# Antibody substitutions against an Ornithinimicrobium DivIVA domain-containing protein

A glutamate near the start of an acidic helix, ringed by arginines from both antibody chains, marked the site on this DivIVA domain-containing protein from Ornithinimicrobium. All structures were predicted, and all binding outcomes were computed from their interfaces, not measured.

Target: MSTDDTPTVPVPDGVSEGDLPQPGEFPTTRVSQGYKPEQVDALIEDVFDAVRTGSPAPSIADAKFDATRGVRKGYEEEAVDDYLDELSEALGQDPTPEPDDGTTTGTE

Starting Fv: VH: EVQLQQSGAELVKPGASVKLSCKASGYTSTIFQMHWVKQRPGRGLEWIGRIHQQRRGPKYNLKFKSKATLTVDKPSSTAYMQLSSLTSEDSAVYYCARRVVRNNNSETYWGQGTTLTVSS VL: QAVVTQESALTTSPGETVTLTCRSSTGEVVDSYYVNWVQEKPRHLFTGLIGGRLERFPGVPARFSGSLIGNKAALTITGAQTEDEAIYFCALRHNGLHVFGGGTKLTVL

Folding the sequences together gives this model.
Amino acid sequence: MSTDDTPTVPVPDGVSEGDLPQPGEFPTTRVSQGYKPEQVDALIEDVFDAVRTGSPAPSIADAKFDATRGVRKGYEEEAVDDYLDELSEALGQDPTPEPDDGTTTGTE
Amino acid sequence: EVQLQQSGAELVKPGASVKLSCKASGYTSTIFQMHWVKQRPGRGLEWIGRIHQQRRGPKYNLKFKSKATLTVDKPSSTAYMQLSSLTSEDSAVYYCARRVVRNNNSETYWGQGTTLTVSS
Amino acid sequence: QAVVTQESALTTSPGETVTLTCRSSTGEVVDSYYVNWVQEKPRHLFTGLIGGRLERFPGVPARFSGSLIGNKAALTITGAQTEDEAIYFCALRHNGLHVFGGGTKLTVL
Repeated sequence: MSTDDTPTVPVPDGVSEGDLPQPGEFPTTRVSQGYKPEQVDALIEDVFDAVRTGSPAPSIADAKFDATRGVRKGYEEEAVDDYLDELSEALGQDPTPEPDDGTTTGTE
Repeated sequence: EVQLQQSGAELVKPGASVKLSCKASGYTSTIFQMHWVKQRPGRGLEWIGRIHQQRRGPKYNLKFKSKATLTVDKPSSTAYMQLSSLTSEDSAVYYCARRVVRNNNSETYWGQGTTLTVSS
Repeated sequence: QAVVTQESALTTSPGETVTLTCRSSTGEVVDSYYVNWVQEKPRHLFTGLIGGRLERFPGVPARFSGSLIGNKAALTITGAQTEDEAIYFCALRHNGLHVFGGGTKLTVL
């Protein structure tokens, strides 16, 4: 995933690194495509770093990952999606859709 | 808490297409994973595919890859499944099932099903 | 193509412990994350019971539990009740796909 284009969302007051679900080890694909592990790991590291420093965290809802190619092992998509959905909930990044005026803003 | 409301029963002719819907409510999140499942009498359940609202396009059971098209409309929290080139083999009840992960729990909520009848 | 195998039918009595099993034709059930159990009652009423990491969904009675036994997933009902009479499906993951078993019809007499 490219981090340059990912919007950020403020971390709610009172959320600490200890409140976040731990990713554990994601199962990897054997021959099918999965998410590129380095992109998933980078997003997760950025979230934990943001919580640790009190900075805005990357928007998990807007995160996108490339597929692995060839025989490269990737993370199983469903397992990553499950974890990221849990992480998003812990960060309060579950905003209601806003009316579209040509620019999308996420709050919370 | 989480509710899935599926569109109503459909009676269609062979060769047509139909688009079934599944609206999520009772939770304000726009992030969700939606699975679709086919049930015919005496044939059990068949997994059609899944889609995540944002990340990657849908993943399909190979059997359904040319039959079903999964999409999501984020503003309405509604998932869709279009079935094309309908035959009598497509007559079934179709379910959506939403996977939700909270507090280290993984939950799956099922819609009430949509009955599709393909008849000339 | 993978086949997921379940007992076609089991009979138990109220208060008894019964275990339903679920296995893949292609290998072991080694990751609890890939196992789902779903109950079907009459008129197409589907209720998720056990999900990822073999966790019981909220609202599901404590008598239901999921486990891995050898190369199989298992659903155990400890102290079966008459309302547990239903068809139980498991789904296992194989090559990124979810594959349902044929379902076990549980009769509680």

Numbering ran sequentially along each chain, with H: and L: marking the binder's heavy and light chains and target residues left unprefixed. Each mutant was built from, and compared with, the working design, the best so far.

## H:R99E

H:R99, in CDR-H3, formed salt bridges with E78 and D82. Glutamate there was predicted to make a far looser binder. No reliable pose emerged, probably because the new carboxylate repelled both acids.

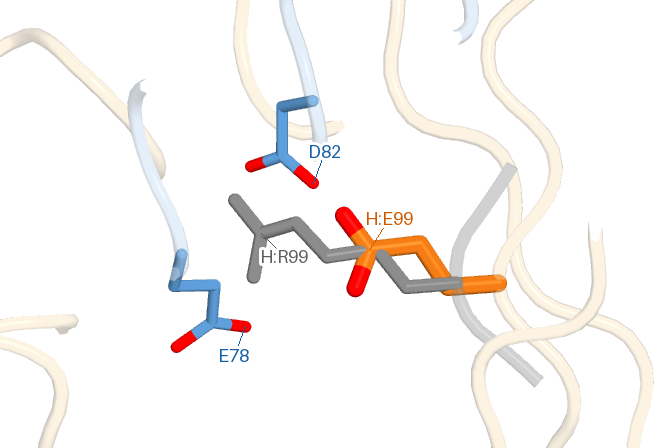
H:R99E beside E78 and D82, with the old side chain gray, the new one orange and target residues blue. These views use one predicted model apiece and draw its polar contacts as dashes; only those that persist from model to model count as bonds in the text.

## H:S29Y, H:Q54L, H:R56N

H:S29 in CDR-H1 hydrogen-bonded to D94; in CDR-H2, H:Q54 touched A61, and H:R56 touched Y35 and A67. Predicted binding was preserved, and the starting design stayed. H:L54 added P95 while the other two positions lost contact, so gains and losses may have cancelled.

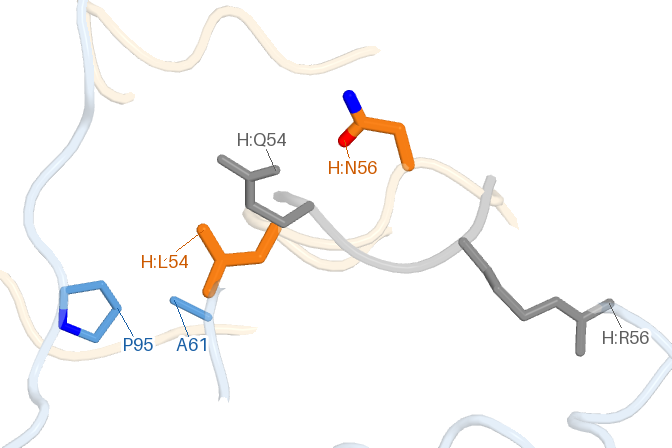
H:R56N and H:Q54L, with A61 and P95.

## H:H52K, H:K59R, L:D31T

In CDR-H2, H:H52 touched D81 and hydrogen-bonded to D85, and H:K59 grazed Q33 and E77; L:D31 had no lasting partner. The mutant ranked about equally for predicted binding and was set aside. H:K52 bridged D82 and D85, and H:R59 paired with E78, but H:R50 lost D81. The charge pairs seemed redistributed without net benefit.

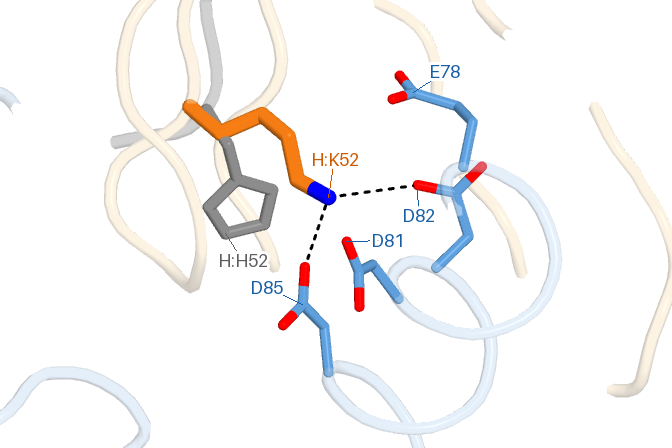
H:H52K, with E78, D81, D82 and D85.

## H:V101R

H:V101, in CDR-H3, rested against D82 and E86. With arginine in place, predicted binding was far stronger, and this became the working design. H:R101 formed a salt bridge with E86, lay against D82 and Y83, and hydrogen-bonded to the Q22 and P23 backbones. A long cation evidently suited these acids better than a short hydrophobe.

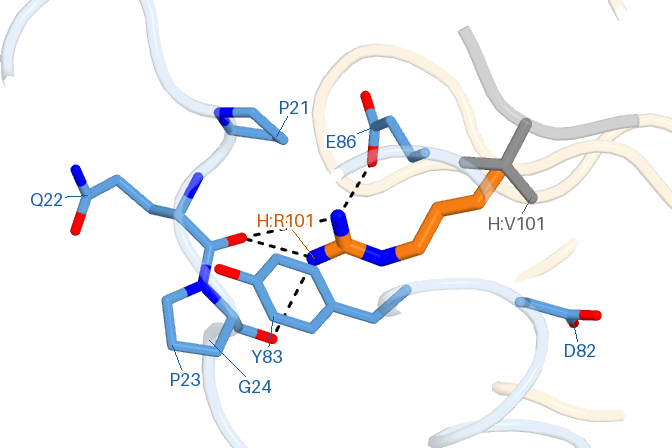
H:V101R, with Q22, P23, D82, Y83 and E86.

## H:I31Y, H:R56D, L:Y33N, L:Y34S

H:I31 had no stable contact, while H:R56 touched Y35 and paired with E77. In CDR-L1, L:Y33 met P27, A79 and D82, and L:Y34 met P27, E76, E78 and A79. Modelled binding came out far weaker than the working design's. No dependable pose remained; an aspartate near E77 was one plausible cause, though not isolated.

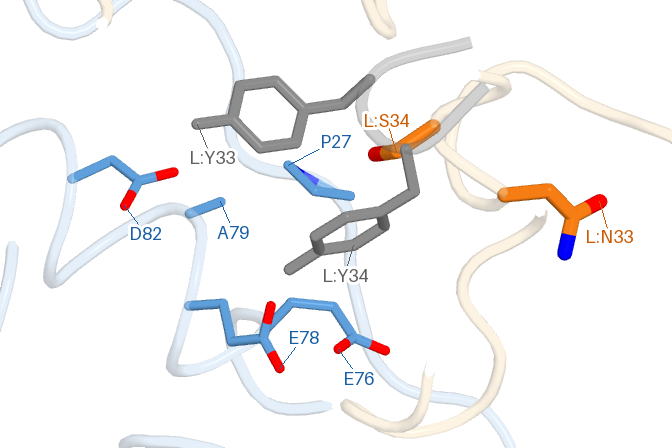
L:Y34S and L:Y33N, with P27, E76, E78, A79 and D82.

## H:N103R, H:N105S, L:N95D

The H:N103 backbone hydrogen-bonded to E86, H:N105 lacked a partner, and L:N95 brushed V31 and S32. This mutant's computed binding was weaker. The H:R103 backbone bonded to E89 instead, and L:D95 only grazed R30 and V31. H:R101 lost its bonds to Q22 and P23 as the pose shifted, but the contacts gave no clear explanation.

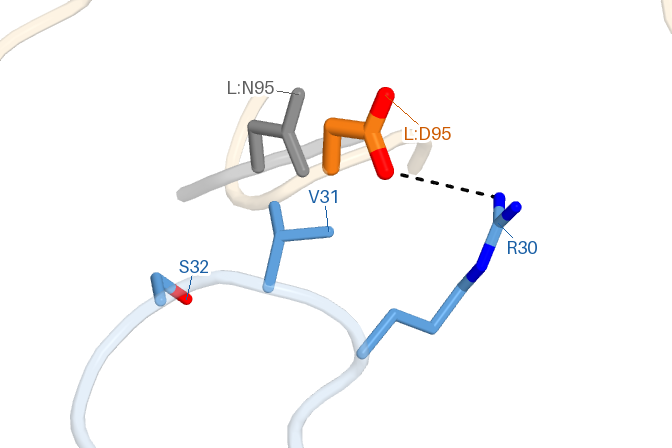
L:N95D, with R30, V31 and S32.

## H:R99K, L:N95D, L:G96D

H:R99 bridged E78 and D82; in CDR-L3, L:N95 brushed V31 and S32, and L:G96 brushed S32. The substitutions were predicted to make a tighter binder, and all were carried forward. H:K99 kept both bridges. L:D95 hydrogen-bonded to the backbone from R30 to S32, and L:D96 to that of E77 and E78. Carboxylates accept hydrogen bonds from exposed backbone amides, which perhaps outweighed repulsion from the nearby glutamates.

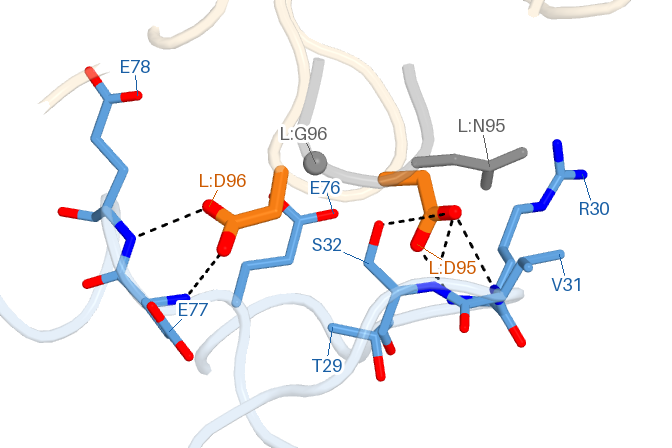
L:N95D and L:G96D, with R30 to S32 and E76 to E78.

## H:G26Y, H:K59R, L:D96E, L:L97Y

H:K59 held E77 and the Q33 backbone, and L:D96 engaged E76 to E78; H:G26 was unengaged and L:L97 skimmed S32. Predicted binding was impaired. H:R59 lost Q33, and L:E96 lost the E78 backbone, suggesting that the longer side chains fitted less well.

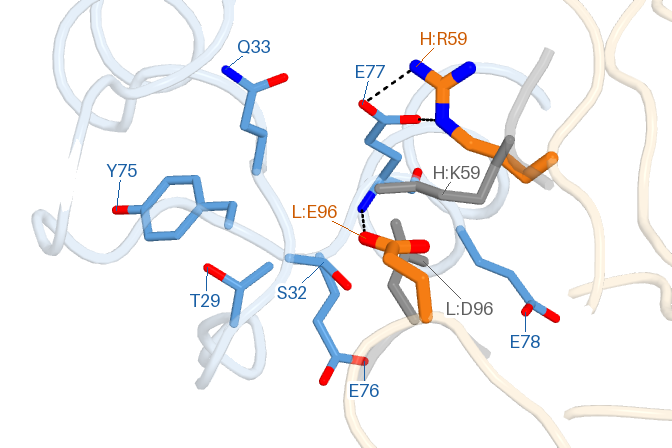
L:D96E and H:K59R, with S32, Q33 and E76 to E78.

## H:Q54I, H:R56D, L:Y34S

H:Q54 touched A61, L:Y34 touched P27, and H:R56 met Y35, F65 and A67 while pairing with E77. The substitutions left the binder far less potent in predicted binding. The complex could not be placed reliably, and charge reversal near E77 was again a suspect.

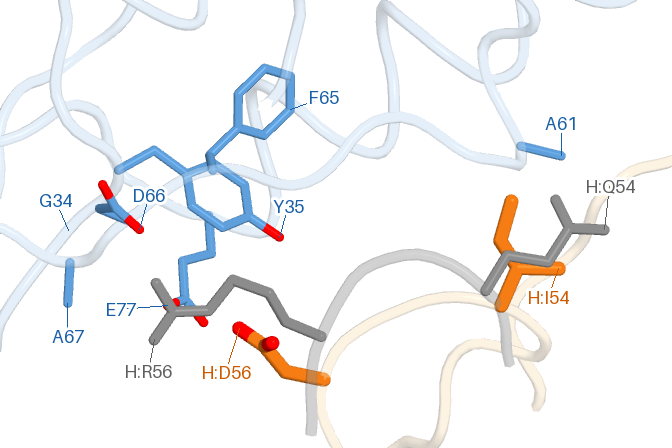
H:R56D and H:Q54I, with Y35, A61, F65 and E77.

## H:Q54Y, L:D96K, L:H98F

H:Q54 touched A61, L:D96 bonded to the E77 and E78 backbones, and L:H98 hydrogen-bonded to E78. Against the working design, the mutant ranked far lower for predicted binding. H:Y54 added P95, and L:K96 reached Q33 and paired with E77, but L:F98 merely grazed E78. The new salt bridge apparently could not replace the lost hydrogen bonds.

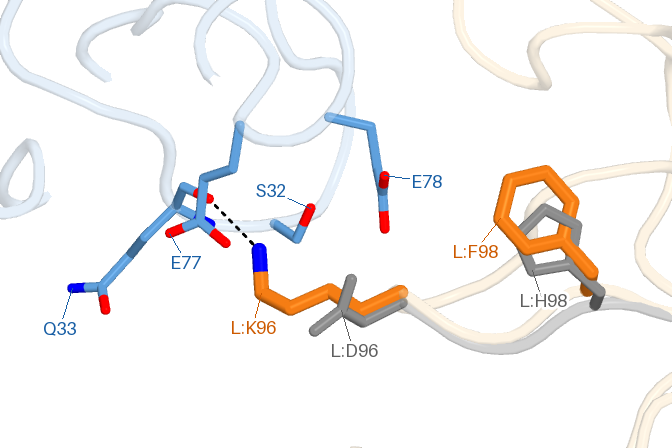
L:D96K and L:H98F, with Q33, E77 and E78.

## H:R56N, L:R93N, L:D95Y

H:R56 paired with E77, L:R93 bridged E78 and D82, and L:D95 gripped the backbone from R30 to S32. With these substitutions, modelled binding was far weaker. The asparagines offered only hydrogen bonds, and L:Y95 lay against the target loop without that grip. Both lost charge and lost backbone bonds probably contributed.

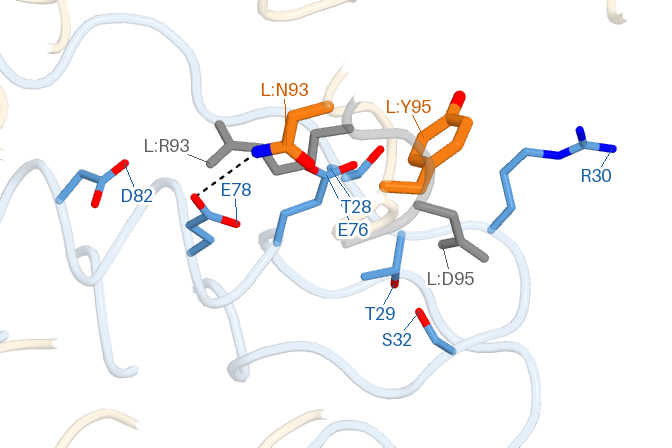
L:D95Y and L:R93N, with R30, S32, E76, E78 and D82.

## H:R55V, H:K99R, L:R93S, L:D95A

H:R55 bridged D81 and D85 and touched L84; H:K99 and L:R93 each bridged E78 and D82, and L:D95 held R30 to S32. This mutant's computed binding fell far below the working design's. H:R99 kept its bridges, but H:V55 touched only K64, and L:S93 and L:A95 scarcely reached the target. Those three truncations were the likelier causes.

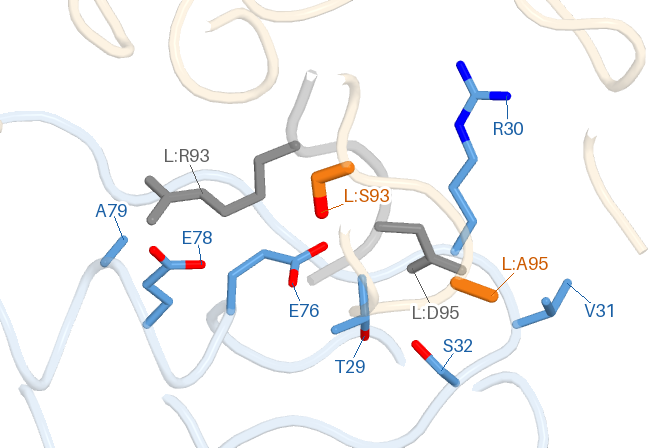
L:D95A and L:R93S, with R30 to S32, E76 and E78.

## H:Y27D, H:R55Y, H:N103A, L:D95G

H:Y27 skimmed E98 and H:N103 was unengaged, whereas H:R55 bridged D81 and D85 and L:D95 held R30 to S32. The prediction was a far looser binder. No trustworthy pose was found, possibly because polar anchors on both chains went at once.

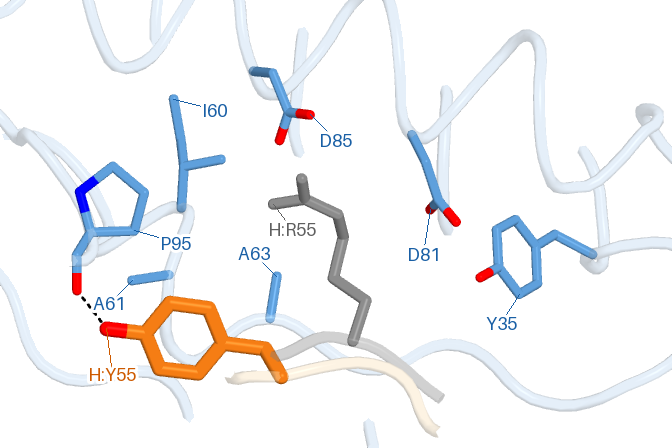
H:R55Y, with Y35, I60, D81 and D85.

## H:I31R, H:N103G, H:N104G, L:E28A

H:I31 leaned on D85; the others had no lasting contacts. Predicted binding was essentially preserved, and nothing was carried forward. H:R31 paired with D94, and both glycine backbones bonded to E89. The contacts did not explain why these additions brought no gain.

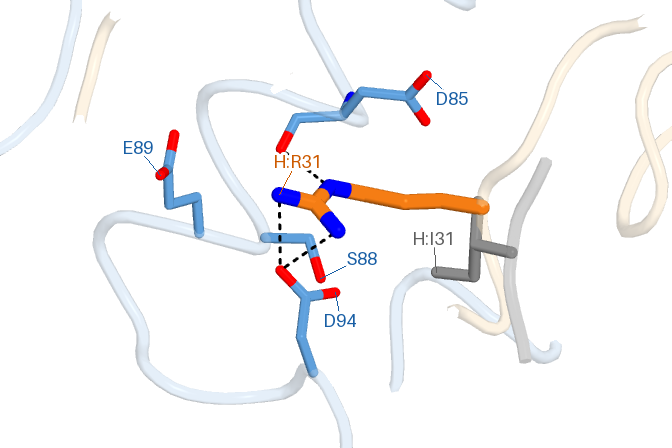
H:I31R, with D85, S88, E89 and D94.

## L:H94Y

L:H94, in CDR-L3, lay against R30 and hydrogen-bonded to it. Tyrosine left the binder neither more nor less potent in predicted binding, so the working design stood. L:Y94 made the same contacts, suggesting that either polar ring served.

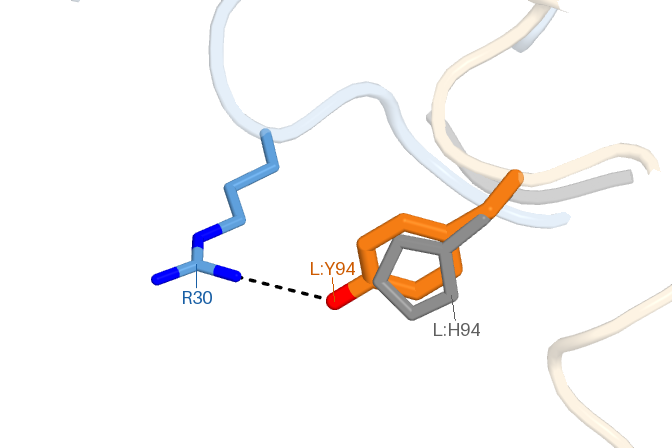
L:H94Y, with R30.

## H:G26A, H:Q54V, H:R55P, L:Y34R

H:G26 had no partner, H:Q54 touched A61, H:R55 bridged D81 and D85, and L:Y34 touched P27. The mutant ranked lower for predicted binding. H:P55 rested on D62 and K64, H:V54 grazed A61, and L:R34 lost P27. H:R56 picked up D81, perhaps partly offsetting the missing arginine.

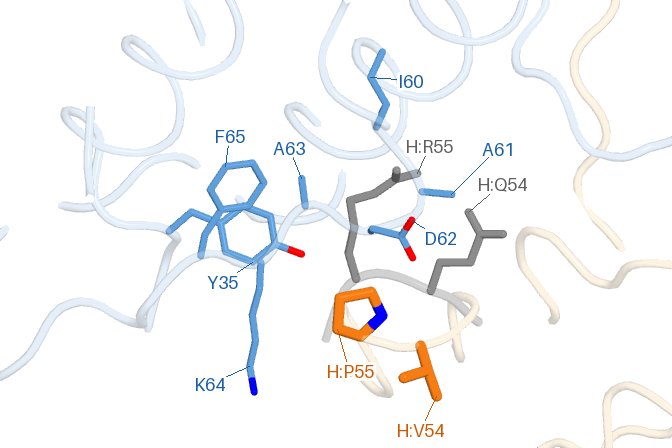
H:R55P and H:Q54V, with A61, D62 and K64.

## H:R55Y, L:Y34F, L:L97I

H:R55 bridged D81 and D85, L:Y34 touched P27, and L:L97 skimmed S32. With all three replaced, predicted binding was far weaker, and no pose was reliable. Because the light-chain changes were conservative, losing the arginine seemed the likeliest cause.

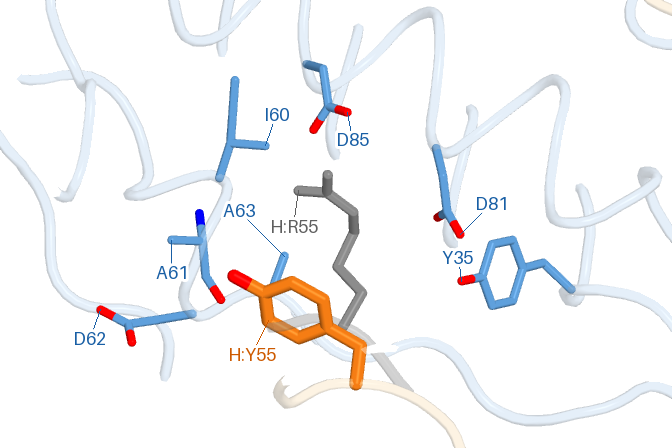
H:R55Y, with Y35, I60, D81 and D85.

## H:N103R, L:Y33N, L:Y34S, L:H94Y

H:N103 and L:Y33 lacked stable contacts, L:Y34 touched P27, and L:H94 bonded to R30. This mutant's computed binding was stronger, and all four substitutions were kept. H:R103 paired with E89, bonded to the D19 backbone and lay against P21, E86 and A90, while H:R101 gained a bridge to D82. The new light-chain residues made little or no contact. H:R103 plausibly helped, but it had also appeared in a lower-ranked mutant, so context seemed to matter.

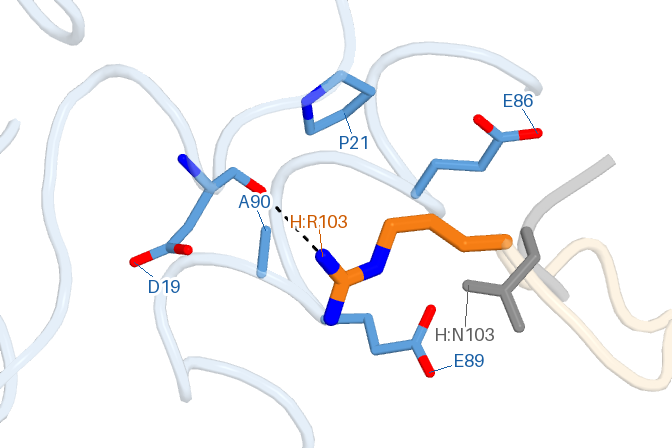
H:N103R, with D19, P21, E86, E89 and A90.

## The final design

The best design overall carried H:R99K, H:V101R, H:N103R, L:Y33N, L:Y34S, L:H94Y, L:N95D and L:G96D, and ranked far above the start for predicted binding.

Final Fv: VH: EVQLQQSGAELVKPGASVKLSCKASGYTSTIFQMHWVKQRPGRGLEWIGRIHQQRRGPKYNLKFKSKATLTVDKPSSTAYMQLSSLTSEDSAVYYCARKVRRRNNSETYWGQGTTLTVSS VL: QAVVTQESALTTSPGETVTLTCRSSTGEVVDSNSVNWVQEKPRHLFTGLIGGRLERFPGVPARFSGSLIGNKAALTITGAQTEDEAIYFCALRYDDLHVFGGGTKLTVL

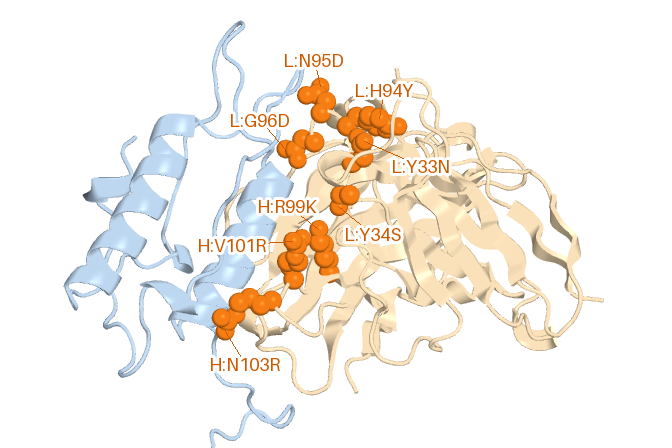
The final complex, with the target pale blue, the binder pale orange and side chains that differ from the start as orange spheres.

## What the predictions favored

The predictions favored long cations along the acidic helix: lysine or arginine at H:99 for E78 and D82, H:R101 for D82 and E86, and, in the final context, H:R103 for E89. Only H:V101R was isolated as a gain. H:R50, L:R93 and the hydrogen-bonding L:H98 surrounded E78. D81 and D85 drew a CDR-H2 arginine, initially H:R55 and finally H:R56.

In CDR-L3, they favored short aspartates at L:95 and L:96, bonded to target backbone despite the neighboring acids. The tyrosines at L:33 and L:34 were dispensable in the final combination, and extra contacts alone guaranteed nothing.

The clearest change to avoid was an acid at H:99. Combinations that put aspartate at H:56, or replaced H:R55, L:R93, L:H98 or either CDR-L3 aspartate, also lowered predicted binding, although none of those changes was tested alone.